# Side-chain replacements in a nanobody against a Sphingobacterium DUF4469 domain-containing protein

Target, the DUF4469 domain-containing protein: MAKQESLVKIRGTIGDLSFSKHRERGYEVRMKGGVDRARIMSDPNFERTRENMSEFASATQMAKVIRLQLNNLSRGVADKSFRNRLVSTVYRIQKADTVSPRGQRTFRPENSGQLKGLEINGASSLRFMFGGDLPTAYDRSSGEVTLNIPEFNPREKVTLLEGATHVQFTLAAVEQALDMDDLPRPEVQHSSYIPLIGVHQAETIQVNLPPATDKVVYILVGISTYQEANGAFYPLKNNPHNALTIVDVDLP

Starting nanobody, numbered sequentially rather than by an antibody scheme: QVQLQESGGGLVQPGGSLRLSCAASGFDFLDSLLSWVRQAPGEGREWVSSIMVLVGETYYADSVKGRFTIARDNVKNTLYLLMDSLKSDDTAVYYCARLDILSISLEFSWGQGTQVTVSS

Co-folded model of the target and the binder:
Amino acid sequence: MAKQESLVKIRGTIGDLSFSKHRERGYEVRMKGGVDRARIMSDPNFERTRENMSEFASATQMAKVIRLQLNNLSRGVADKSFRNRLVSTVYRIQKADTVSPRGQRTFRPENSGQLKGLEINGASSLRFMFGGDLPTAYDRSSGEVTLNIPEFNPREKVTLLEGATHVQFTLAAVEQALDMDDLPRPEVQHSSYIPLIGVHQAETIQVNLPPATDKVVYILVGISTYQEANGAFYPLKNNPHNALTIVDVDLP
Amino acid sequence: QVQLQESGGGLVQPGGSLRLSCAASGFDFLDSLLSWVRQAPGEGREWVSSIMVLVGETYYADSVKGRFTIARDNVKNTLYLLMDSLKSDDTAVYYCARLDILSISLEFSWGQGTQVTVSS
């Protein structure tokens, strides 16, 4: 029997592990093998296990915050491993916390830099799909974020996929959220649909964040493939090669 | 339903080795703290080792450090305990156990156990 309980679904009024001590109420069920459990919990090396388990649970919650910020952007790009890779990265970031005691290490914004380079699609990367430079710039005082797409020949620079006729770049930027109470969504802009035949002229795209934010900023760049038919563009769904990457993490 | 099935126990001489396995199903394997716990005759259950499955961090009781190795196979959803340099004090029923990392309840789910006997 698998069980998953949320913090909100606390069972028992005391909401903790010890419900049998109340001689006044006596309603508590048997706390199962209390002696065996107490013996296990008292081992000092298991205490360290519980501390790390608590920190891992915290990392899972922070990773969920980040996933929810990126949800619409990652839809159709994220592979099955994305959630777990993000949790692992956040857990490593928490381990860099030198301020909090063991068992209480947390995600501190100043350590966010380890998110740089995270691939939303583990089966593909921006570098795999595009062999050229994709420089971004961010001016924190104005809030302006740009992506400068160079002039390029798609046959030289783009990994060619059967059925694709066009590619489109995506620029996104978002202020970091640290919990569910304030959950900024990405500002997103797309390039033109770039035909895979011919030479694409240089193109700049831009998004705007609030000026002078005091938050960490994530900058993402993606590339997606399309098939044009009758003047309409259709995404190549379930394409293992669409990519989206956190290309920069800007600390205030 | 959480299902944990241990195997690999047996009779071994002191100094010998055994490998225990635990086939796991019915829960998210990667979101688990998986453990080996043992119970010697007439005693309560004693924690042996744990692994935080997703990240691979391992933890050991002092009585087994350097002799036992916990491992897992995330493809086969299987937990292992490699036991070396076995002593008579290691004689016990060994249980595979699971804590759900995301659960506020600190309740173990248990397998049926496998007997390890170390005697000359």

All structures and binding changes described here are computed predictions, untested by experiment.

1. The starting nanobody serves as the first reference, the best design so far, and receives Leu54Asn/Ser109Ile. Leu54, in CDR2, rests against target Phe56, Asn84 and Val87, while Ser109, in CDR3, has no stable contact. Predicted binding is weaker, and the reference stands. Asn54 still touches target Phe56 and hydrogen-bonds to Asn84, but loses Val87; binder Leu30 also meets target Asn84. The new polar bond probably does not repay the lost hydrophobic contact.

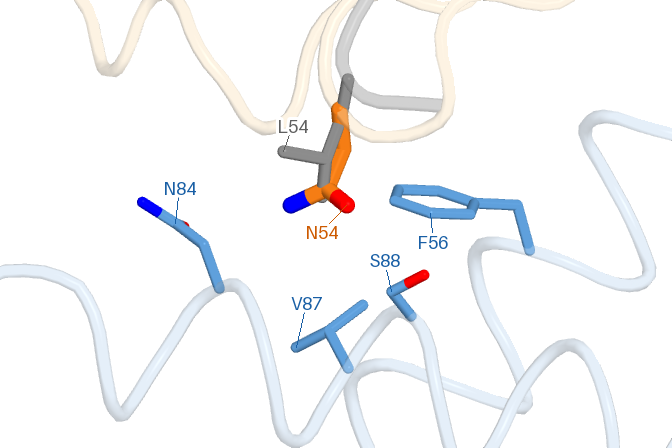
Leu54Asn, with the old side chain in gray, the new one in orange, and target Phe56, Asn84, Val87 and Ser88 in blue. These views use one predicted model apiece and draw its polar contacts as dashes; the text goes by what most predictions agree on, which may be fewer bonds.

2. Leu54Tyr/Ser105Met/Ser109Tyr puts an aromatic ring at the same CDR2 site and changes two CDR3 serines that lack steady partners. The calculation strongly disfavors this mutant, and it is dropped. No reliable model of the complex emerges. Tyrosine may be too bulky for the space leucine fills, although the other replacements could contribute.

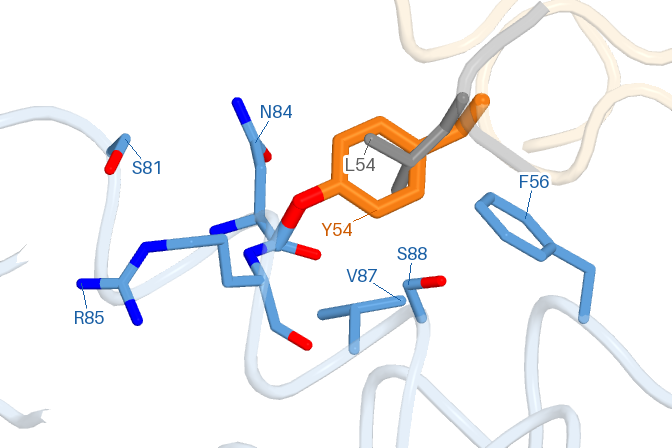
Leu54Tyr among target Phe56, Ser81, Asn84, Arg85, Val87 and Ser88.

3. In Glu57Gln/Ile104Val, the CDR2 residue replaced is a glutamate that lies against target Tyr91, hydrogen-bonds to it and forms a salt bridge with target Lys95. Ile104, in CDR3, only grazes target Leu7. The mutant is predicted to bind far worse and is set aside. Gln57 holds no steady contact, and the nanobody shifts, separating its Val55 from target Tyr91 and its Ile101 from target Phe56 and Ala57. Binder Asp28 gains a salt bridge to target Arg83. Because glutamine resembles glutamate in size, the missing charge is the likely cause of the decline.

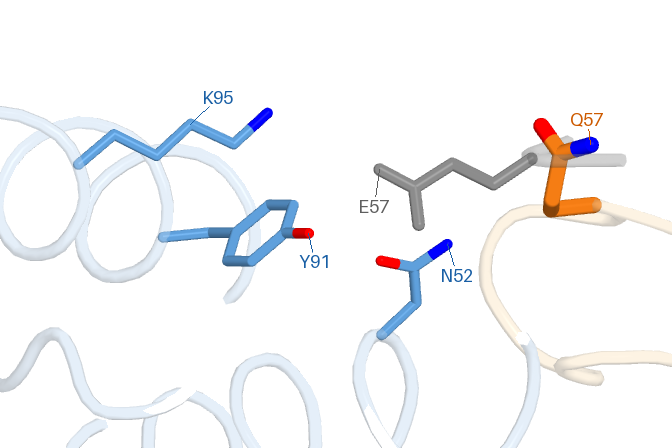
Glu57Gln beside target Asn52, Tyr91 and Lys95.

4. Ser103Arg/Leu106Arg/Glu107Gly makes CDR3 more positive. Of the old residues, only Leu106 engages the target, through a hydrogen bond from its backbone to Arg37. Predicted binding is stronger, and this mutant becomes the reference. None of the new residues has a lasting contact, but the nanobody settles differently: its Val55 reaches target Ser88, its Tyr59 meets target Arg48, and its Asp62 backbone bonds to target Asn45. The benefit appears indirect and cannot be assigned to one replacement.

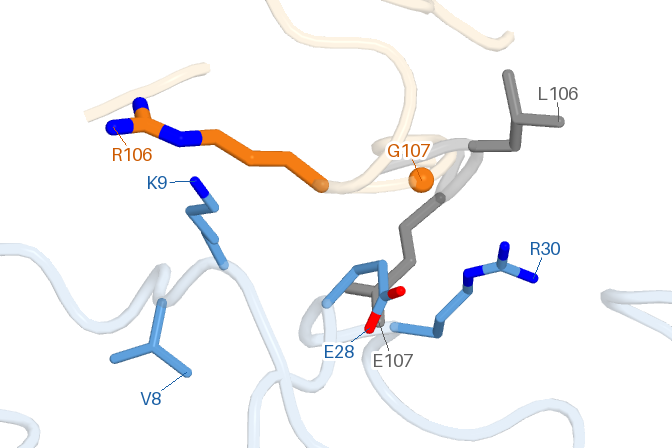
Leu106Arg/Glu107Gly with target Val8, Lys9, Glu28 and Arg30, the previous binder superimposed on the new pose.

5. Leu54Tyr/Arg106Leu exchanges the leucine lying against target Phe56, Asn84 and Val87, and reverts Arg106, which has no steady partner. The pair is predicted to diminish binding greatly and is not kept. The nanobody cannot be placed with confidence. This echo of mutant 2 suggests that tyrosine fits poorly at position 54, though neither mutant tests it alone.

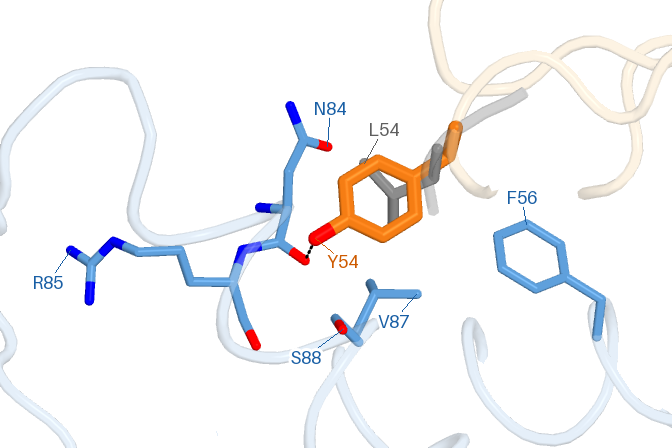
Leu54Tyr near target Phe56, Asn84, Arg85, Val87 and Ser88.

6. Leu30Gly/Gly107Glu removes a CDR1 side chain that brushes target Phe56 and Asn84, and restores glutamate in place of a glycine with no regular contact. The calculation favors the mutant, making it the new reference. Gly30 and Glu107 only skim target Phe56 and Arg37, respectively. Elsewhere, binder Leu54 gains target Ser88, binder Leu102 gains target Ala57, and the backbone of binder Ser105 bonds to target Arg37. Small loop adjustments may be responsible, and the advantage of mutant 4 apparently does not require Gly107.

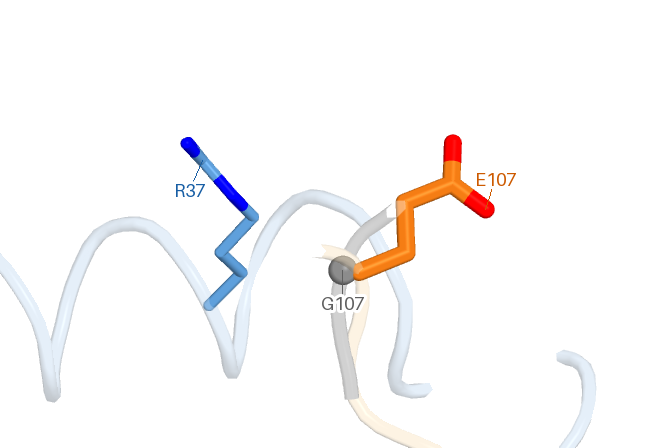
Gly107Glu beside target Arg37, with the previous binder overlaid on the new pose.

7. Leu33Ile/Ser50Asn/Glu57Ser spans CDR1 and CDR2. Leu33 sits on target Phe46, Thr49 and Met53, and Ser50 lightly touches the first two. Glu57 bonds to target Asn52, Tyr91 and Lys95. Predicted binding is much weaker, so the reference is unchanged. With no dependable structure, the cause is uncertain. Loss of the Glu57 charge would agree with mutant 3, and the β-branched isoleucine or larger asparagine may also disturb packing.

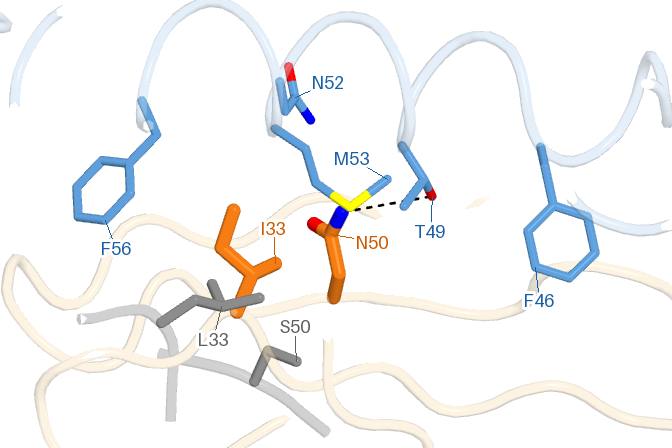
Leu33Ile/Ser50Asn facing target Phe46, Thr49, Asn52, Met53 and Phe56.

8. Leu54Gln/Leu102Phe alters two leucines, the first contacting target Phe56, Asn84, Val87 and Ser88, and the second, in CDR3, target Ala57 and Thr60. This mutant is predicted to bind much worse and is discarded. The nanobody moves, and Gln54 loses target Ser88 while bonding to the backbone of target Asn84. Phe102 keeps both partners. A polar amide beside hydrophobic groups, or the bulk of the new ring, could be costly even though most contacts persist.

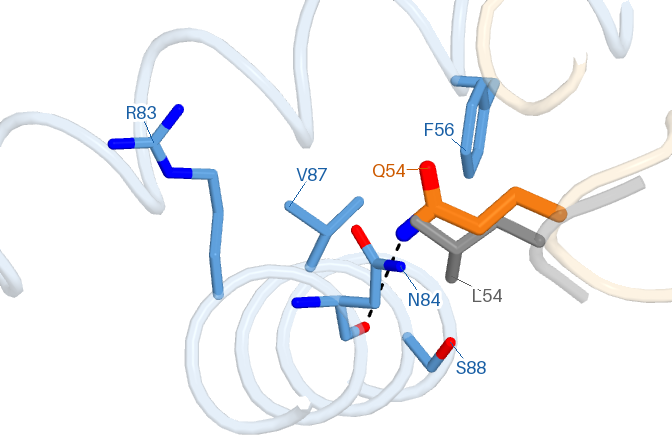
Leu54Gln amid target Phe56, Arg83, Asn84, Val87 and Ser88.

9. Met52Asp/Phe108Ile affects two separate patches. Met52, in CDR2, lies across target Asn52, Met53, Phe56 and Tyr91, while Phe108, in CDR3, leans on target Arg37 and Ile40. The combination is heavily disfavored by the calculation and is not carried forward. Its binding geometry is unresolved. Burying a carboxylate among largely nonpolar groups is a plausible penalty, as is removing the aromatic surface at position 108.

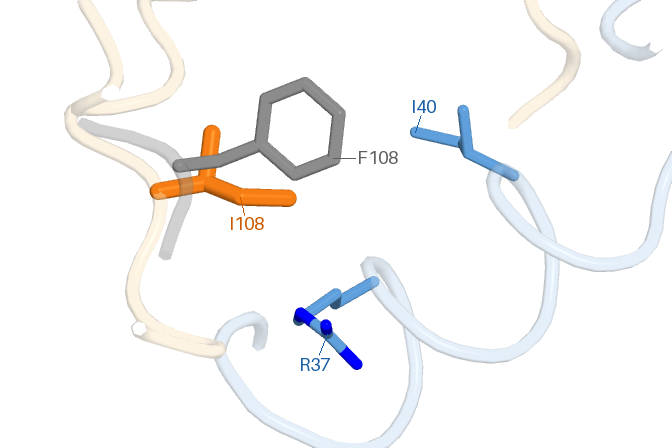
Phe108Ile near target Arg37 and Ile40, with the mutant superimposed on the earlier design's pose.

10. Asp31Gln/Leu54Ala/Ser105Trp changes all three CDRs. Asp31 forms a salt bridge with target Arg83, Leu54 occupies the patch around target Phe56 and Val87, and the Ser105 backbone bonds to target Arg37. Predicted binding is far weaker, and the reference holds. No trustworthy arrangement of the complex is found. The lost charge, the shortened hydrophobic side chain and the bulky tryptophan are all possible causes.

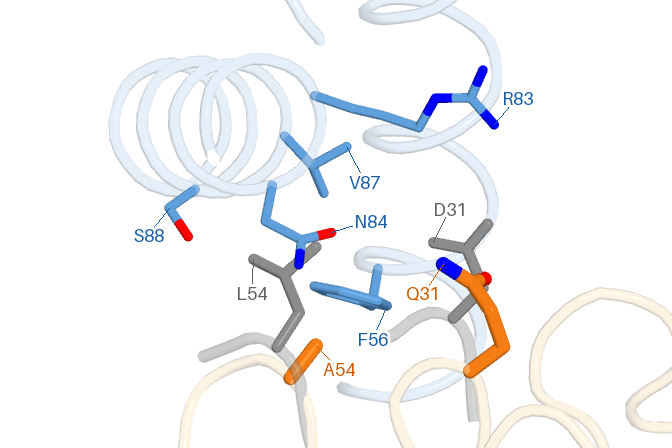
Asp31Gln/Leu54Ala with target Phe56, Arg83, Asn84, Val87 and Ser88.

11. Met52Phe/Leu54Met places different hydrophobic residues at two CDR2 positions that both press on target Phe56. These replacements are predicted to diminish binding sharply, and neither is retained. Phe52 loses target Tyr91, and Met54 loses target Ser88. Binder Glu57, Leu102 and Ser105 also give up their respective contacts with target Asn52, Ala57 and Arg37. Hydrophobicity alone seems insufficient here; shape probably matters as well.

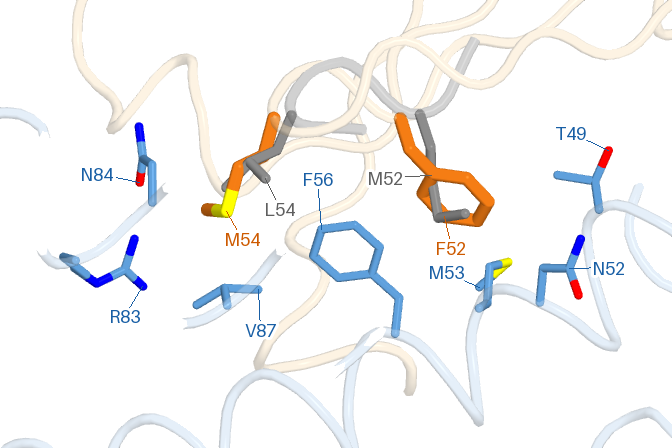
Met52Phe/Leu54Met against target Asn52, Met53, Phe56, Asn84 and Val87.

12. Leu99Arg/Arg106Gln moves a positive charge within CDR3. Leu99 touches target Met53, and in the current reference the Arg106 backbone bonds to target Arg37. The mutant is predicted to bind far worse, leaving the reference in place. Arg99 still reaches target Met53, but Gln106 has no stable partner, and the backbone bonds from binder Asp62 and Ser105 disappear. A charge beside the nonpolar methionine may be unfavorable, though its effect cannot be separated from that of Gln106.

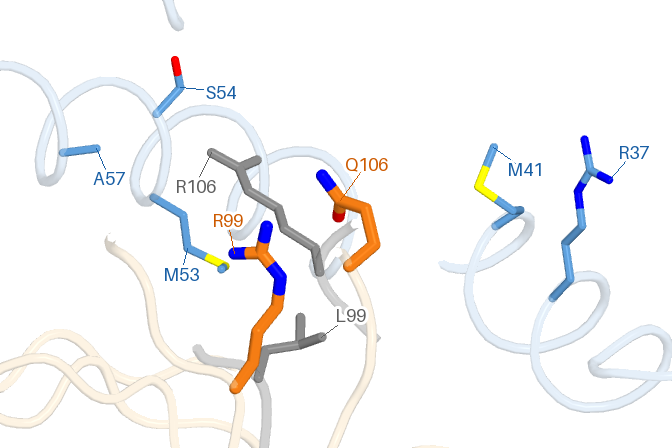
Leu99Arg/Arg106Gln near target Arg37, Met41, Met53, Ser54 and Ala57.

13. Phe29Asp/Glu107Asp replaces a CDR1 residue with no persistent target contact and shortens the glutamate that skims target Arg37. The pair is predicted to boost binding, and the mutant becomes the reference. Asp29 likewise lacks a steady partner, whereas Asp107 nestles against target Gly33. Binder Phe108 gains target Met41, and a backbone bond to target Arg37 passes from binder Ser105 to Ile104, while binder Leu54 loses target Ser88. A closer fit of CDR3 may explain the gain, but Asp29 could contribute indirectly.

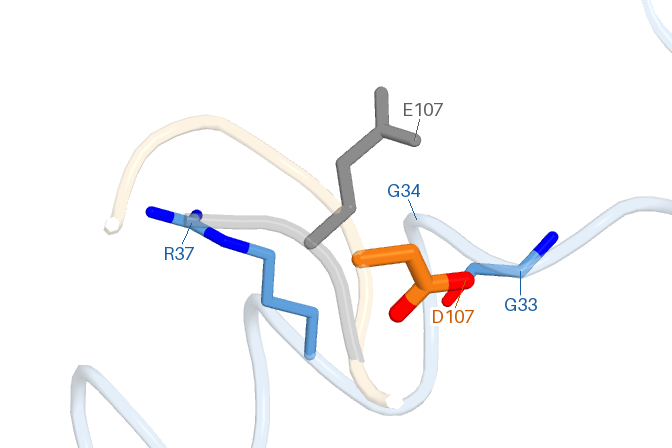
Glu107Asp beside target Gly33, Gly34 and Arg37.

14. Ser105Gln/Asp107Asn introduces two amides into CDR3, where Ser105 now only grazes target Arg37 and Asp107 rests on target Gly33. Predicted binding is essentially unchanged, so the reference is kept. Gln105 remains a marginal contact, and Asn107 stays on target Gly33 while adding a hydrogen bond to the backbone of target Lys32. A negative charge at position 107 therefore seems dispensable, and the extra bond brings no evident net gain.

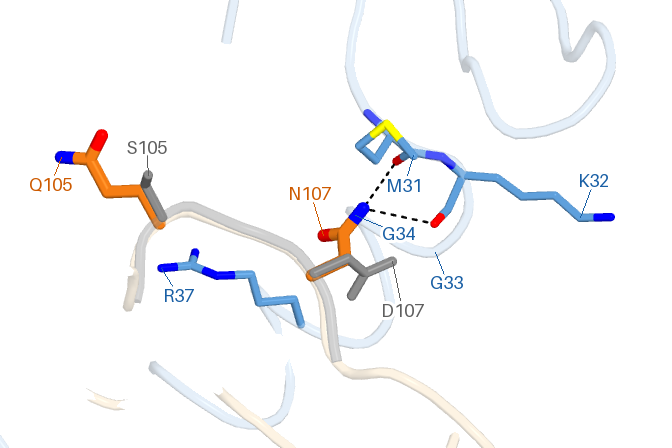
Ser105Gln/Asp107Asn alongside target Met31, Lys32, Gly33, Gly34 and Arg37.

The best design overall is mutant 13, which differs from the start by Phe29Asp/Leu30Gly/Ser103Arg/Leu106Arg/Glu107Asp and is predicted to bind far better.

Final nanobody: QVQLQESGGGLVQPGGSLRLSCAASGFDDGDSLLSWVRQAPGEGREWVSSIMVLVGETYYADSVKGRFTIARDNVKNTLYLLMDSLKSDDTAVYYCARLDILRISRDFSWGQGTQVTVSS

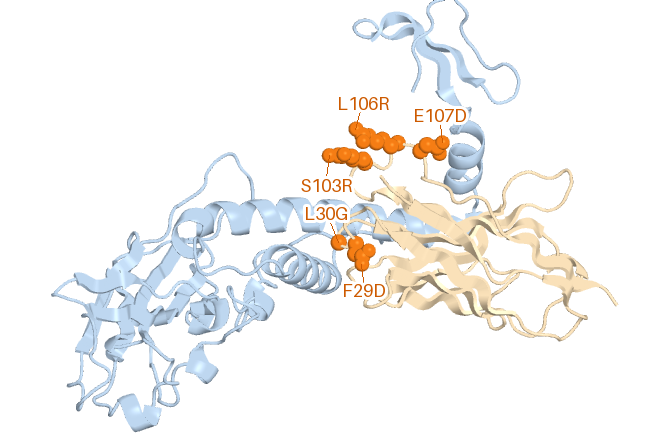
The final complex, with the target in pale blue, the nanobody in pale orange, and side chains that differ from the start as orange spheres.

For this target, the predictions favor a binder that covers the helical surface with well-fitted nonpolar side chains. Binder Leu33, Met52, Leu99 and Ile101 surround target Met53, and binder Met52, Leu54 and Ile101 meet target Phe56. Binder Phe108 and the framework residues Val37, Trp47 and Trp110 enclose target Ile40. Polar contacts complete the modelled interface: an acidic residue at binder position 57 pairs with target Tyr91 and Lys95, binder Asp31 with target Arg83, binder Arg45 with target Asp36, and the CDR3 backbone with target Arg37.

The calculation disfavors mutants that remove the Glu57 charge, put a charge at binder position 52 or 99, or exchange Leu54 for Asn, Gln, Ala, Met or Tyr, although each of these replacements comes with others. It favors keeping the central contacts and varying the margins, at CDR1 positions 29 and 30 and CDR3 positions 103, 106 and 107, the last of which accommodates a short polar side chain.